# Binding a Streptomyces tetratricopeptide repeat protein

The target is a tetratricopeptide repeat protein from Streptomyces.

Target sequence: MPSQAELRRAAETGSPQALNQYGVRLRIDGRLEEAVEVLTPAAESGHQDATANLALTLLSLGRGEEAAVWFERNGPMGETMARRIRERPDDDDAPGSSGRPAH

Starting minibinder, the first template: SKQKKEIAELLFEFYKFIEQLIKDNEKFKKELEEFFGDIFGLGDFKRIVKELKKGASIDDPEIQKFLKIWDKNFGKIWSKLMKVYRKKLKMQ

A model of the two together, with the target as the first chain:
Amino acid sequence: MPSQAELRRAAETGSPQALNQYGVRLRIDGRLEEAVEVLTPAAESGHQDATANLALTLLSLGRGEEAAVWFERNGPMGETMARRIRERPDDDDAPGSSGRPAH
Amino acid sequence: SKQKKEIAELLFEFYKFIEQLIKDNEKFKKELEEFFGDIFGLGDFKRIVKELKKGASIDDPEIQKFLKIWDKNFGKIWSKLMKVYRKKLKMQ
Repeated sequence: MPSQAELRRAAETGSPQALNQYGVRLRIDGRLEEAVEVLTPAAESGHQDATANLALTLLSLGRGEEAAVWFERNGPMGETMARRIRERPDDDDAPGSSGRPAH
Repeated sequence: SKQKKEIAELLFEFYKFIEQLIKDNEKFKKELEEFFGDIFGLGDFKRIVKELKKGASIDDPEIQKFLKIWDKNFGKIWSKLMKVYRKKLKMQ
């Protein structure tokens, strides 16, 4: 099992696989904001594991709309997750942003 | 907490999706049973989902053991399910 220092060194190469592994370790250790920073370039490169791990991490941070954007690009399960996230009211929804709608 | 309820709902949707992939396809069933056998058994996953739906606390030590394994492997599980899903679409 590689150490955190070994994972960090491998991630410094910029490899999406290494960034994903390090990001997972950061998330497990509760370092969620750092995990977002590491997973984002891997997800942007199209690394599918990293995309899912980033979305989960964003959701854990309460950044639901960001998580939904990543989820919805990834098949019907991701679209379902994104819909559920967006339908759940955020406790911080401002009354002035309402409005809506019966479609 | 709200985060813990969201995790439980995520587990429910994943298990439902797995059941749909396996239904009527023994090849996918064997492929996913083998894949999950190196992580946790699908039978254990089904049991955890049932217990949570019946109101078991997500803080239960046995459920937390499962969740740690799940969390560590989330990206791999997601990618595997999407690969199997794409195979299913090509067959239909």

Every structure and outcome here is a computed prediction, and nothing has been measured.

## Charged contacts and their neighbours

Problem: In the model, do the binder mutations E6→L and G75→A tighten or loosen the complex?

Solution: They loosen the modelled complex, so the template stays. On binder helix 1, L6 gains contact with target L59 and I85 but cannot keep E6's salt bridge to R88. On helix 4, A75 rests against target D49, and two hydrogen bonds disappear: binder G75's backbone to target N53, and binder S79 to target D49. The lost polar bonds may outweigh the new packing, though either mutation could be responsible.

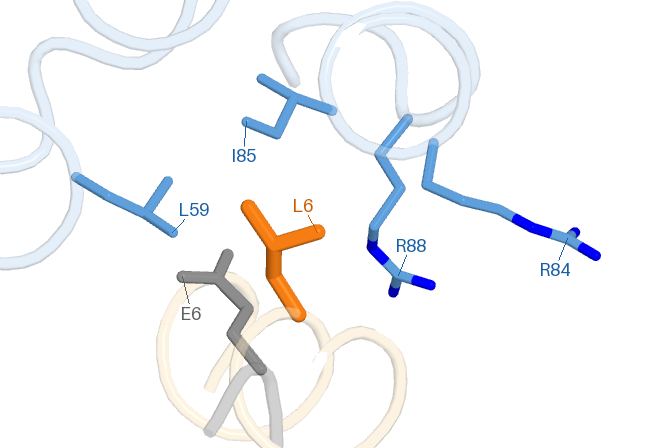
E6→L beside target L59, R84, I85 and R88, with the old side chain gray, the new one orange and target residues blue. Throughout, dashed lines are the polar contacts of just the one model drawn; some don't hold up in repeat predictions, and the text doesn't count them.

Problem: Would the candidate with E13→F and K76→M bind more weakly than the template, or more strongly?

Solution: More weakly, by prediction, and it is set aside. On helix 1, F13 adds packing against target M77 and T80 but gives up the salt bridge to R84, while binder F14 loses touch with target M77. Position 76 only grazes target D49 either way, making position 13 the likelier cause.

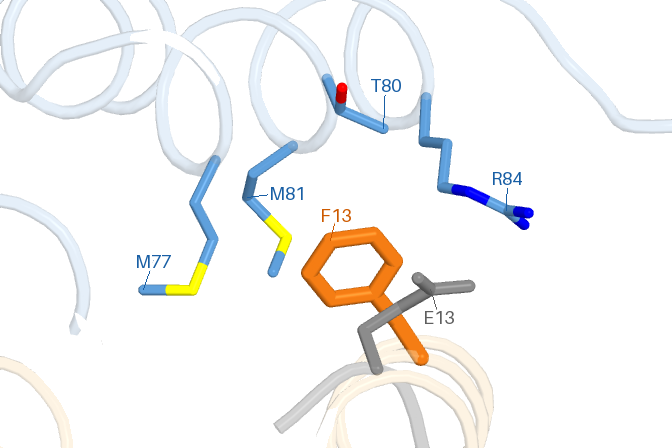
E13→F beside target M77, T80, M81 and R84.

Problem: Does M82→L reduce binding to the target?

Solution: No, predicted binding holds, and the template keeps M82. This helix 4 position trades contact with target M77 for Q48 and N74, apparently an even exchange.

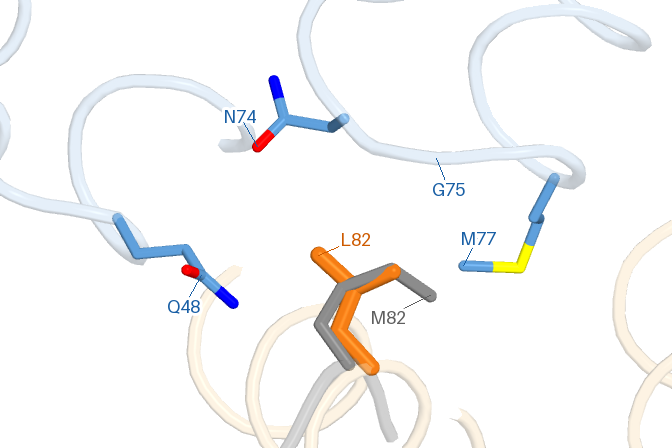
M82→L beside target Q48, N74, G75 and M77.

Problem: Do E13→R and F17→Q undermine what the template already does well?

Solution: Yes, they undermine predicted binding and are dropped. Binder E13 pairs with target R84, whereas R13 brings a positive charge close to both R84 and R88. Binder Q17 still meets target M77 and adds T80, but replaces an aromatic ring with a polar amide. Repulsion and poorer hydrophobic packing may both contribute.

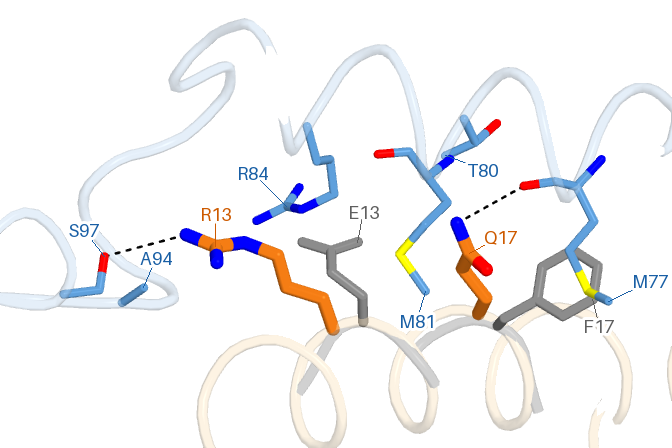
E13→R and F17→Q near target M77, T80, M81 and R84, with the old binder laid onto the new pose.

## The hydrophobic centre and beyond

Problem: What do D71→E and W78→F do to recognition of the target?

Solution: Predicted recognition improves, and this candidate becomes the template. Both mutations lie on helix 4. The longer E71 keeps the salt bridge and backbone hydrogen bond to target R27 and also reaches L56. F78 retains tryptophan's contacts with target A52, F71, N74, M77 and G78, and adds M81. Binder L10 also gains target L59 and F71. The helices may seat more snugly, but neither mutation can be credited alone.

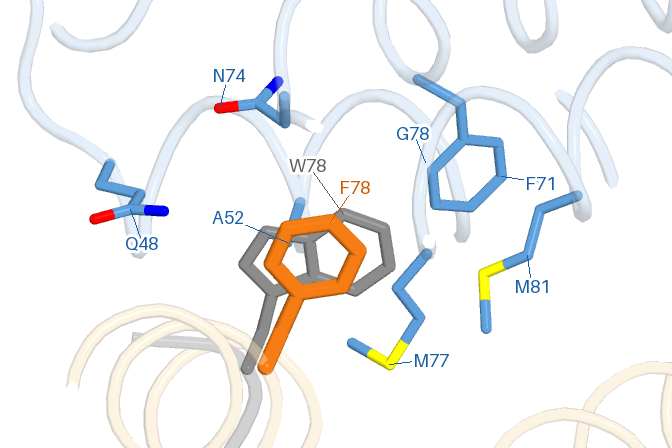
W78→F among target A52, F71, N74, M77, G78 and M81.

Problem: How does the candidate with D38→N and N73→H bind compared with the template?

Solution: It is predicted to bind more tightly and becomes the new template. Neither position 38 on helix 2 nor position 73 on helix 4 touches the target consistently, before or after, so the contacts do not explain the gain.

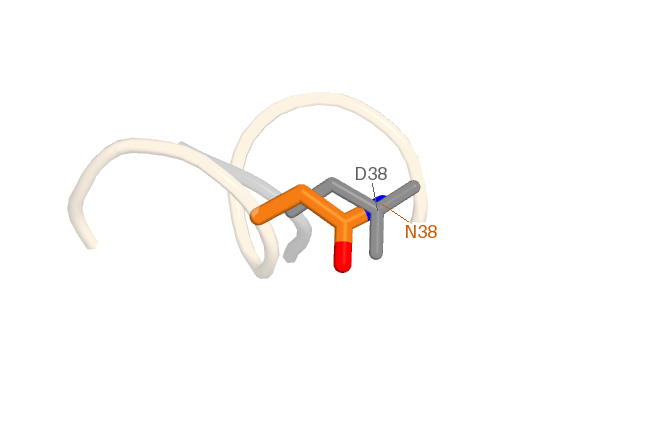
D38→N, with no target residue near enough to draw.

Problem: Do F78→I and Y85→M tighten or loosen the modelled complex?

Solution: They loosen it greatly and are discarded. In the template, F78 sits amid target residues including F71, M77 and M81, while binder Y85 leans on target P76. The candidate cannot be placed reliably, so its contacts are unknown. Losing one or both rings plausibly removes broad packing surfaces.

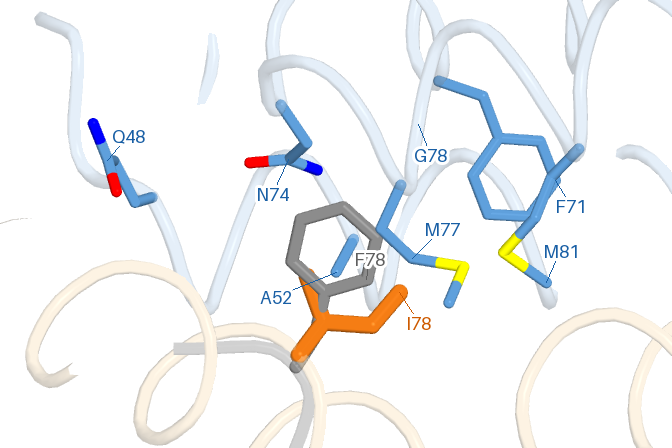
F78→I among target A52, F71, N74, M77, G78 and M81.

Problem: Would L10→F with Y85→I make binding weaker or stronger?

Solution: Far weaker, the prediction says, and the template stands. Binder L10 nestles against target L59, F71 and M81, where phenylalanine may be too bulky, and isoleucine may cover target P76 less well than tyrosine. No dependable pose emerges to check either idea. This candidate and the previous one both lose Y85, but neither isolates its role.

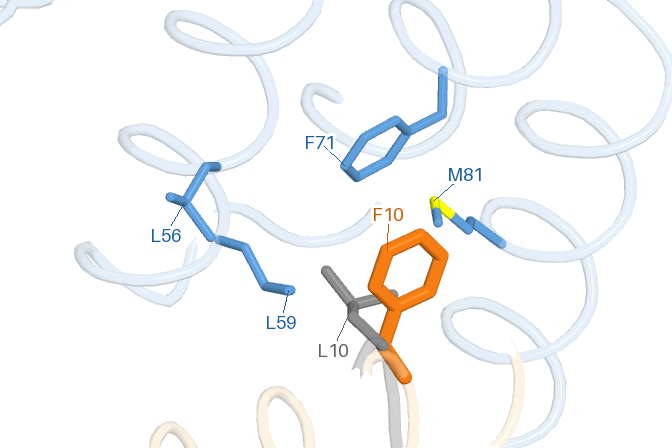
L10→F near target L56, L59, F71 and M81, with the candidate laid onto the template's pose.

## Along helix 4

Problem: Does L81→P reduce binding to the target?

Solution: Yes, predicted binding falls sharply, so L81 stays. This binder leucine lies against target M77, and with proline the binder's placement becomes uncertain. Proline lacks the backbone hydrogen that helical bonding needs, so it may distort the helix as well as change the packing.

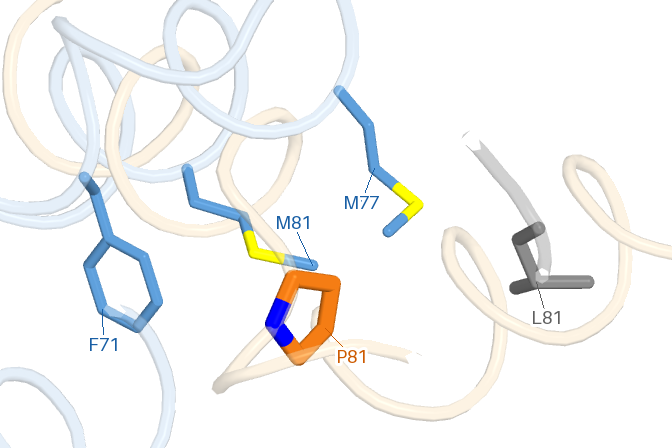
L81→P near target F71, M77 and M81, with the candidate laid onto the template's pose.

Problem: Does L81→S undermine the template's hold on the target?

Solution: Yes, severely in the model, and it too is dropped. Small, polar serine keeps the backbone hydrogen, yet again no clear pose forms. Proline's effect on helices therefore cannot explain both results. Leucine's hydrophobic bulk probably matters, whether against target M77 or within the binder's own fold.

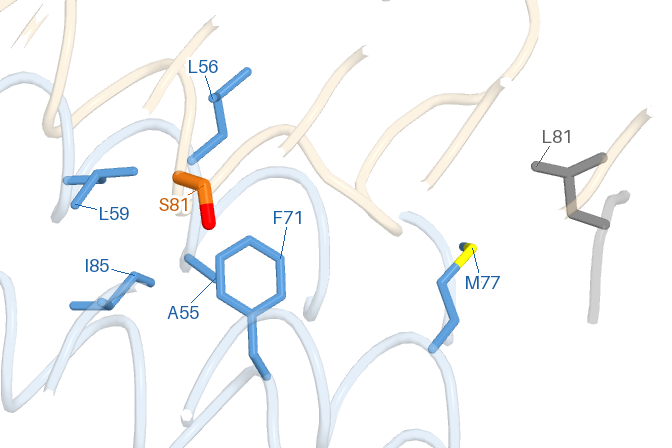
L81→S with target L56, L59, F71 and M77, the candidate laid onto the template's pose.

Problem: How does F74→P affect recognition of the target?

Solution: Predicted recognition suffers badly, and the template keeps F74. Its ring lies against target A52, L56 and F71, whereas the candidate has no trustworthy placement. Lost packing, a disturbed helix or both could be the cause.

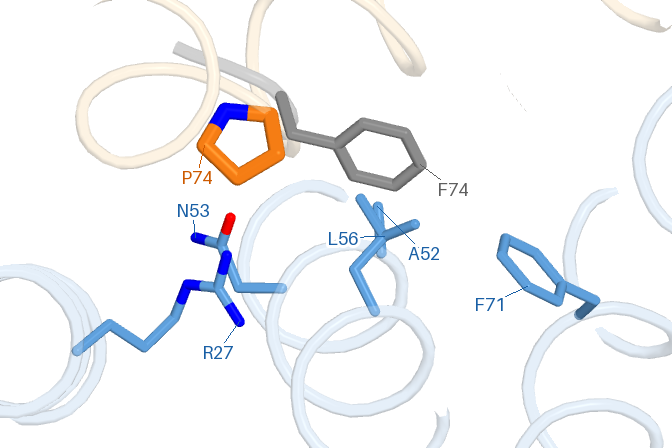
F74→P beside target R27, A52, N53, L56 and F71.

## Where helices 1 and 4 meet the target

Problem: How does the F14→I candidate bind compared with the template?

Solution: It is expected to bind more weakly and is not kept. On helix 1, F14 spans target M77 and M81, but I14 reaches only M81. Binder E9's contact with target R88 and binder E71's backbone hydrogen bond to target R27 also vanish. Isoleucine may be too short to bridge the methionines.

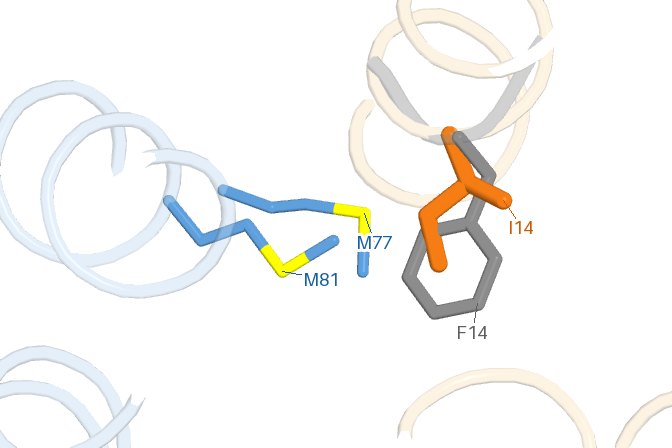
F14→I beside target M77 and M81.

Problem: Does G75→I tighten or loosen the computed complex?

Solution: It loosens it drastically, so G75 remains. The template's backbone here comes close enough to hydrogen-bond with target N53, while the candidate finds no convincing pose. There seems to be little room for a side chain, which also fits the milder setback of the candidate containing A75.

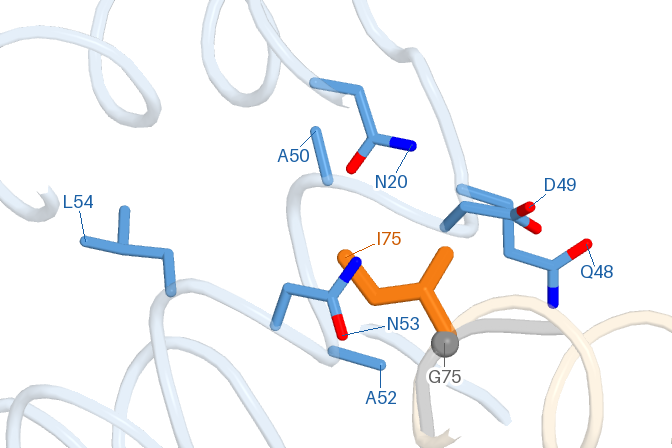
G75→I near target D49, A52 and N53, with the candidate laid onto the template's pose.

Problem: Would the candidate with K2→I and F17→T bind more weakly or more strongly?

Solution: Much more weakly, by prediction, and it is set aside. In the template, K2 touches target D90 and F17 rests on target M77; the new contacts cannot be read reliably. Losing the ring against methionine seems the likelier cause, though the pairing leaves that open.

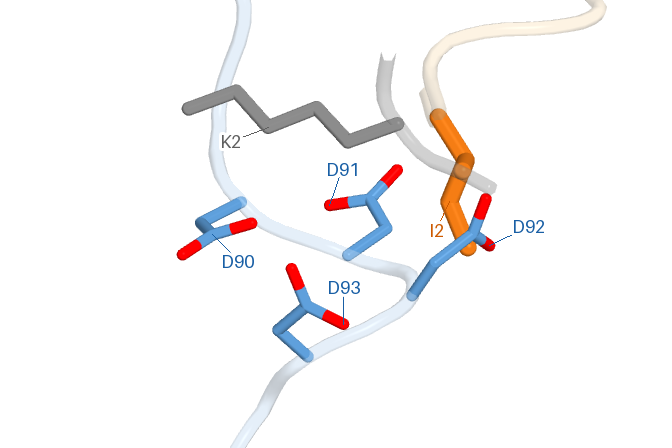
K2→I near target D90, D91, D92 and D93, with the candidate laid onto the template's pose.

Problem: Do L10→G and F14→S reduce binding?

Solution: Yes, predicted binding drops steeply, and neither is kept. Together, binder L10 and F14 cover target L59, F71, M77 and M81. Glycine and serine offer almost no hydrophobic surface, and glycine also tends to destabilise helices, which may be why no reliable complex appears.

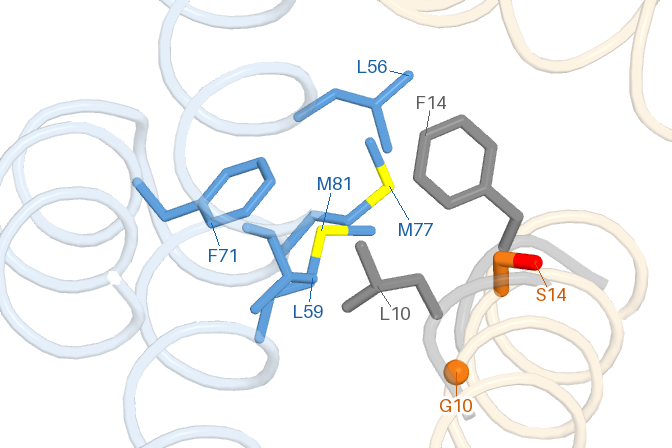
L10→G and F14→S near target L59, F71, M77 and M81, with the candidate laid onto the template's pose.

Problem: Does F14→M undermine what the template does well?

Solution: No, the model suggests it builds on it, and this candidate becomes the template. M14 keeps both target M77 and M81, while binder L10 gains target I85. A flexible, unbranched side chain may supply the reach isoleucine lacks while fitting more easily than a rigid ring.

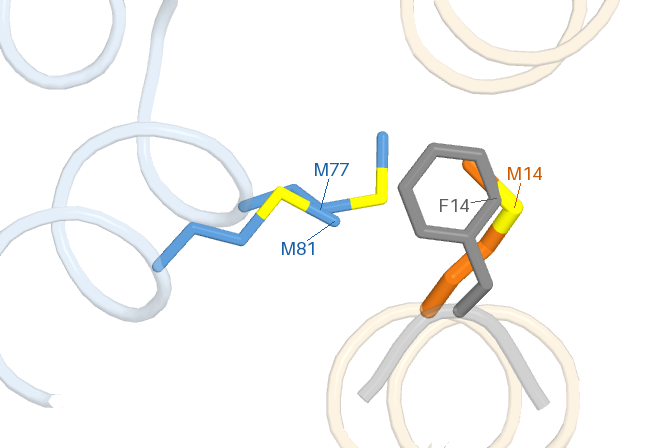
F14→M beside target M77 and M81.

Problem: What effect does K2→D have on recognition?

Solution: Predicted recognition looks essentially the same, so the template is unchanged. At the tip of helix 1, K2 now only brushes target R88 and D90, and D2 makes no lasting contact. Tolerance of a reversed charge here hints that F17→T drives the loss seen when it is paired with K2→I.

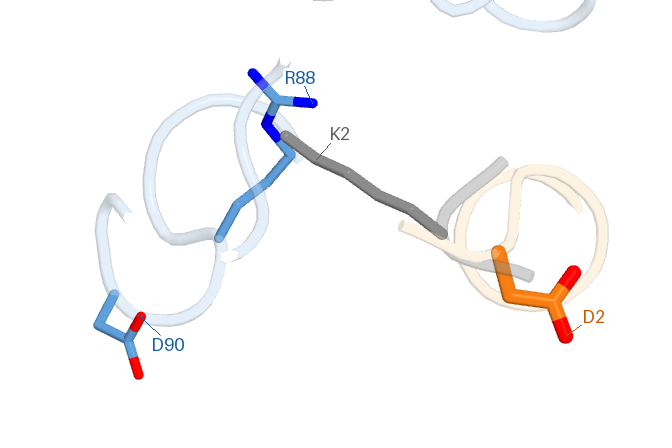
K2→D near target R88 and D90.

## The whole interface

The best design carries F14→M, D38→N, D71→E, N73→H and W78→F. It ranks far above the start in predicted binding, and its interface is modelled with confidence.

Its sequence: SKQKKEIAELLFEMYKFIEQLIKDNEKFKKELEEFFGNIFGLGDFKRIVKELKKGASIDDPEIQKFLKIWEKHFGKIFSKLMKVYRKKLKMQ

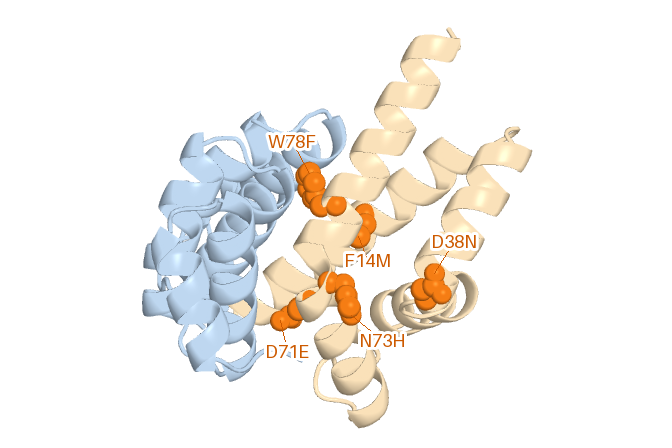
The final complex, with the target pale blue, the binder pale orange and side chains that differ from the start as orange spheres.

The predictions favor two binder helices covering the target's hydrophobic patch around L56, L59, F71, M77 and M81. On helix 1, they favor leucine at 10, a long hydrophobic side chain at 14 (methionine over phenylalanine over isoleucine) and probably a ring at 17. On helix 4, they favor phenylalanine at 74 and 78, glycine at 75, leucine at 81 and possibly tyrosine at 85.

Around that patch, the favored design pairs binder E13 with target R84, binder E71 with target R27, and binder S79 with target D49. Binder positions 2 and 82 tolerate some change, and N38 with H73 helps for no visible reason. The predictions argue against proline in helix 4, bulk at 75, positive charge at 13, and small or polar replacements for the central hydrophobic side chains.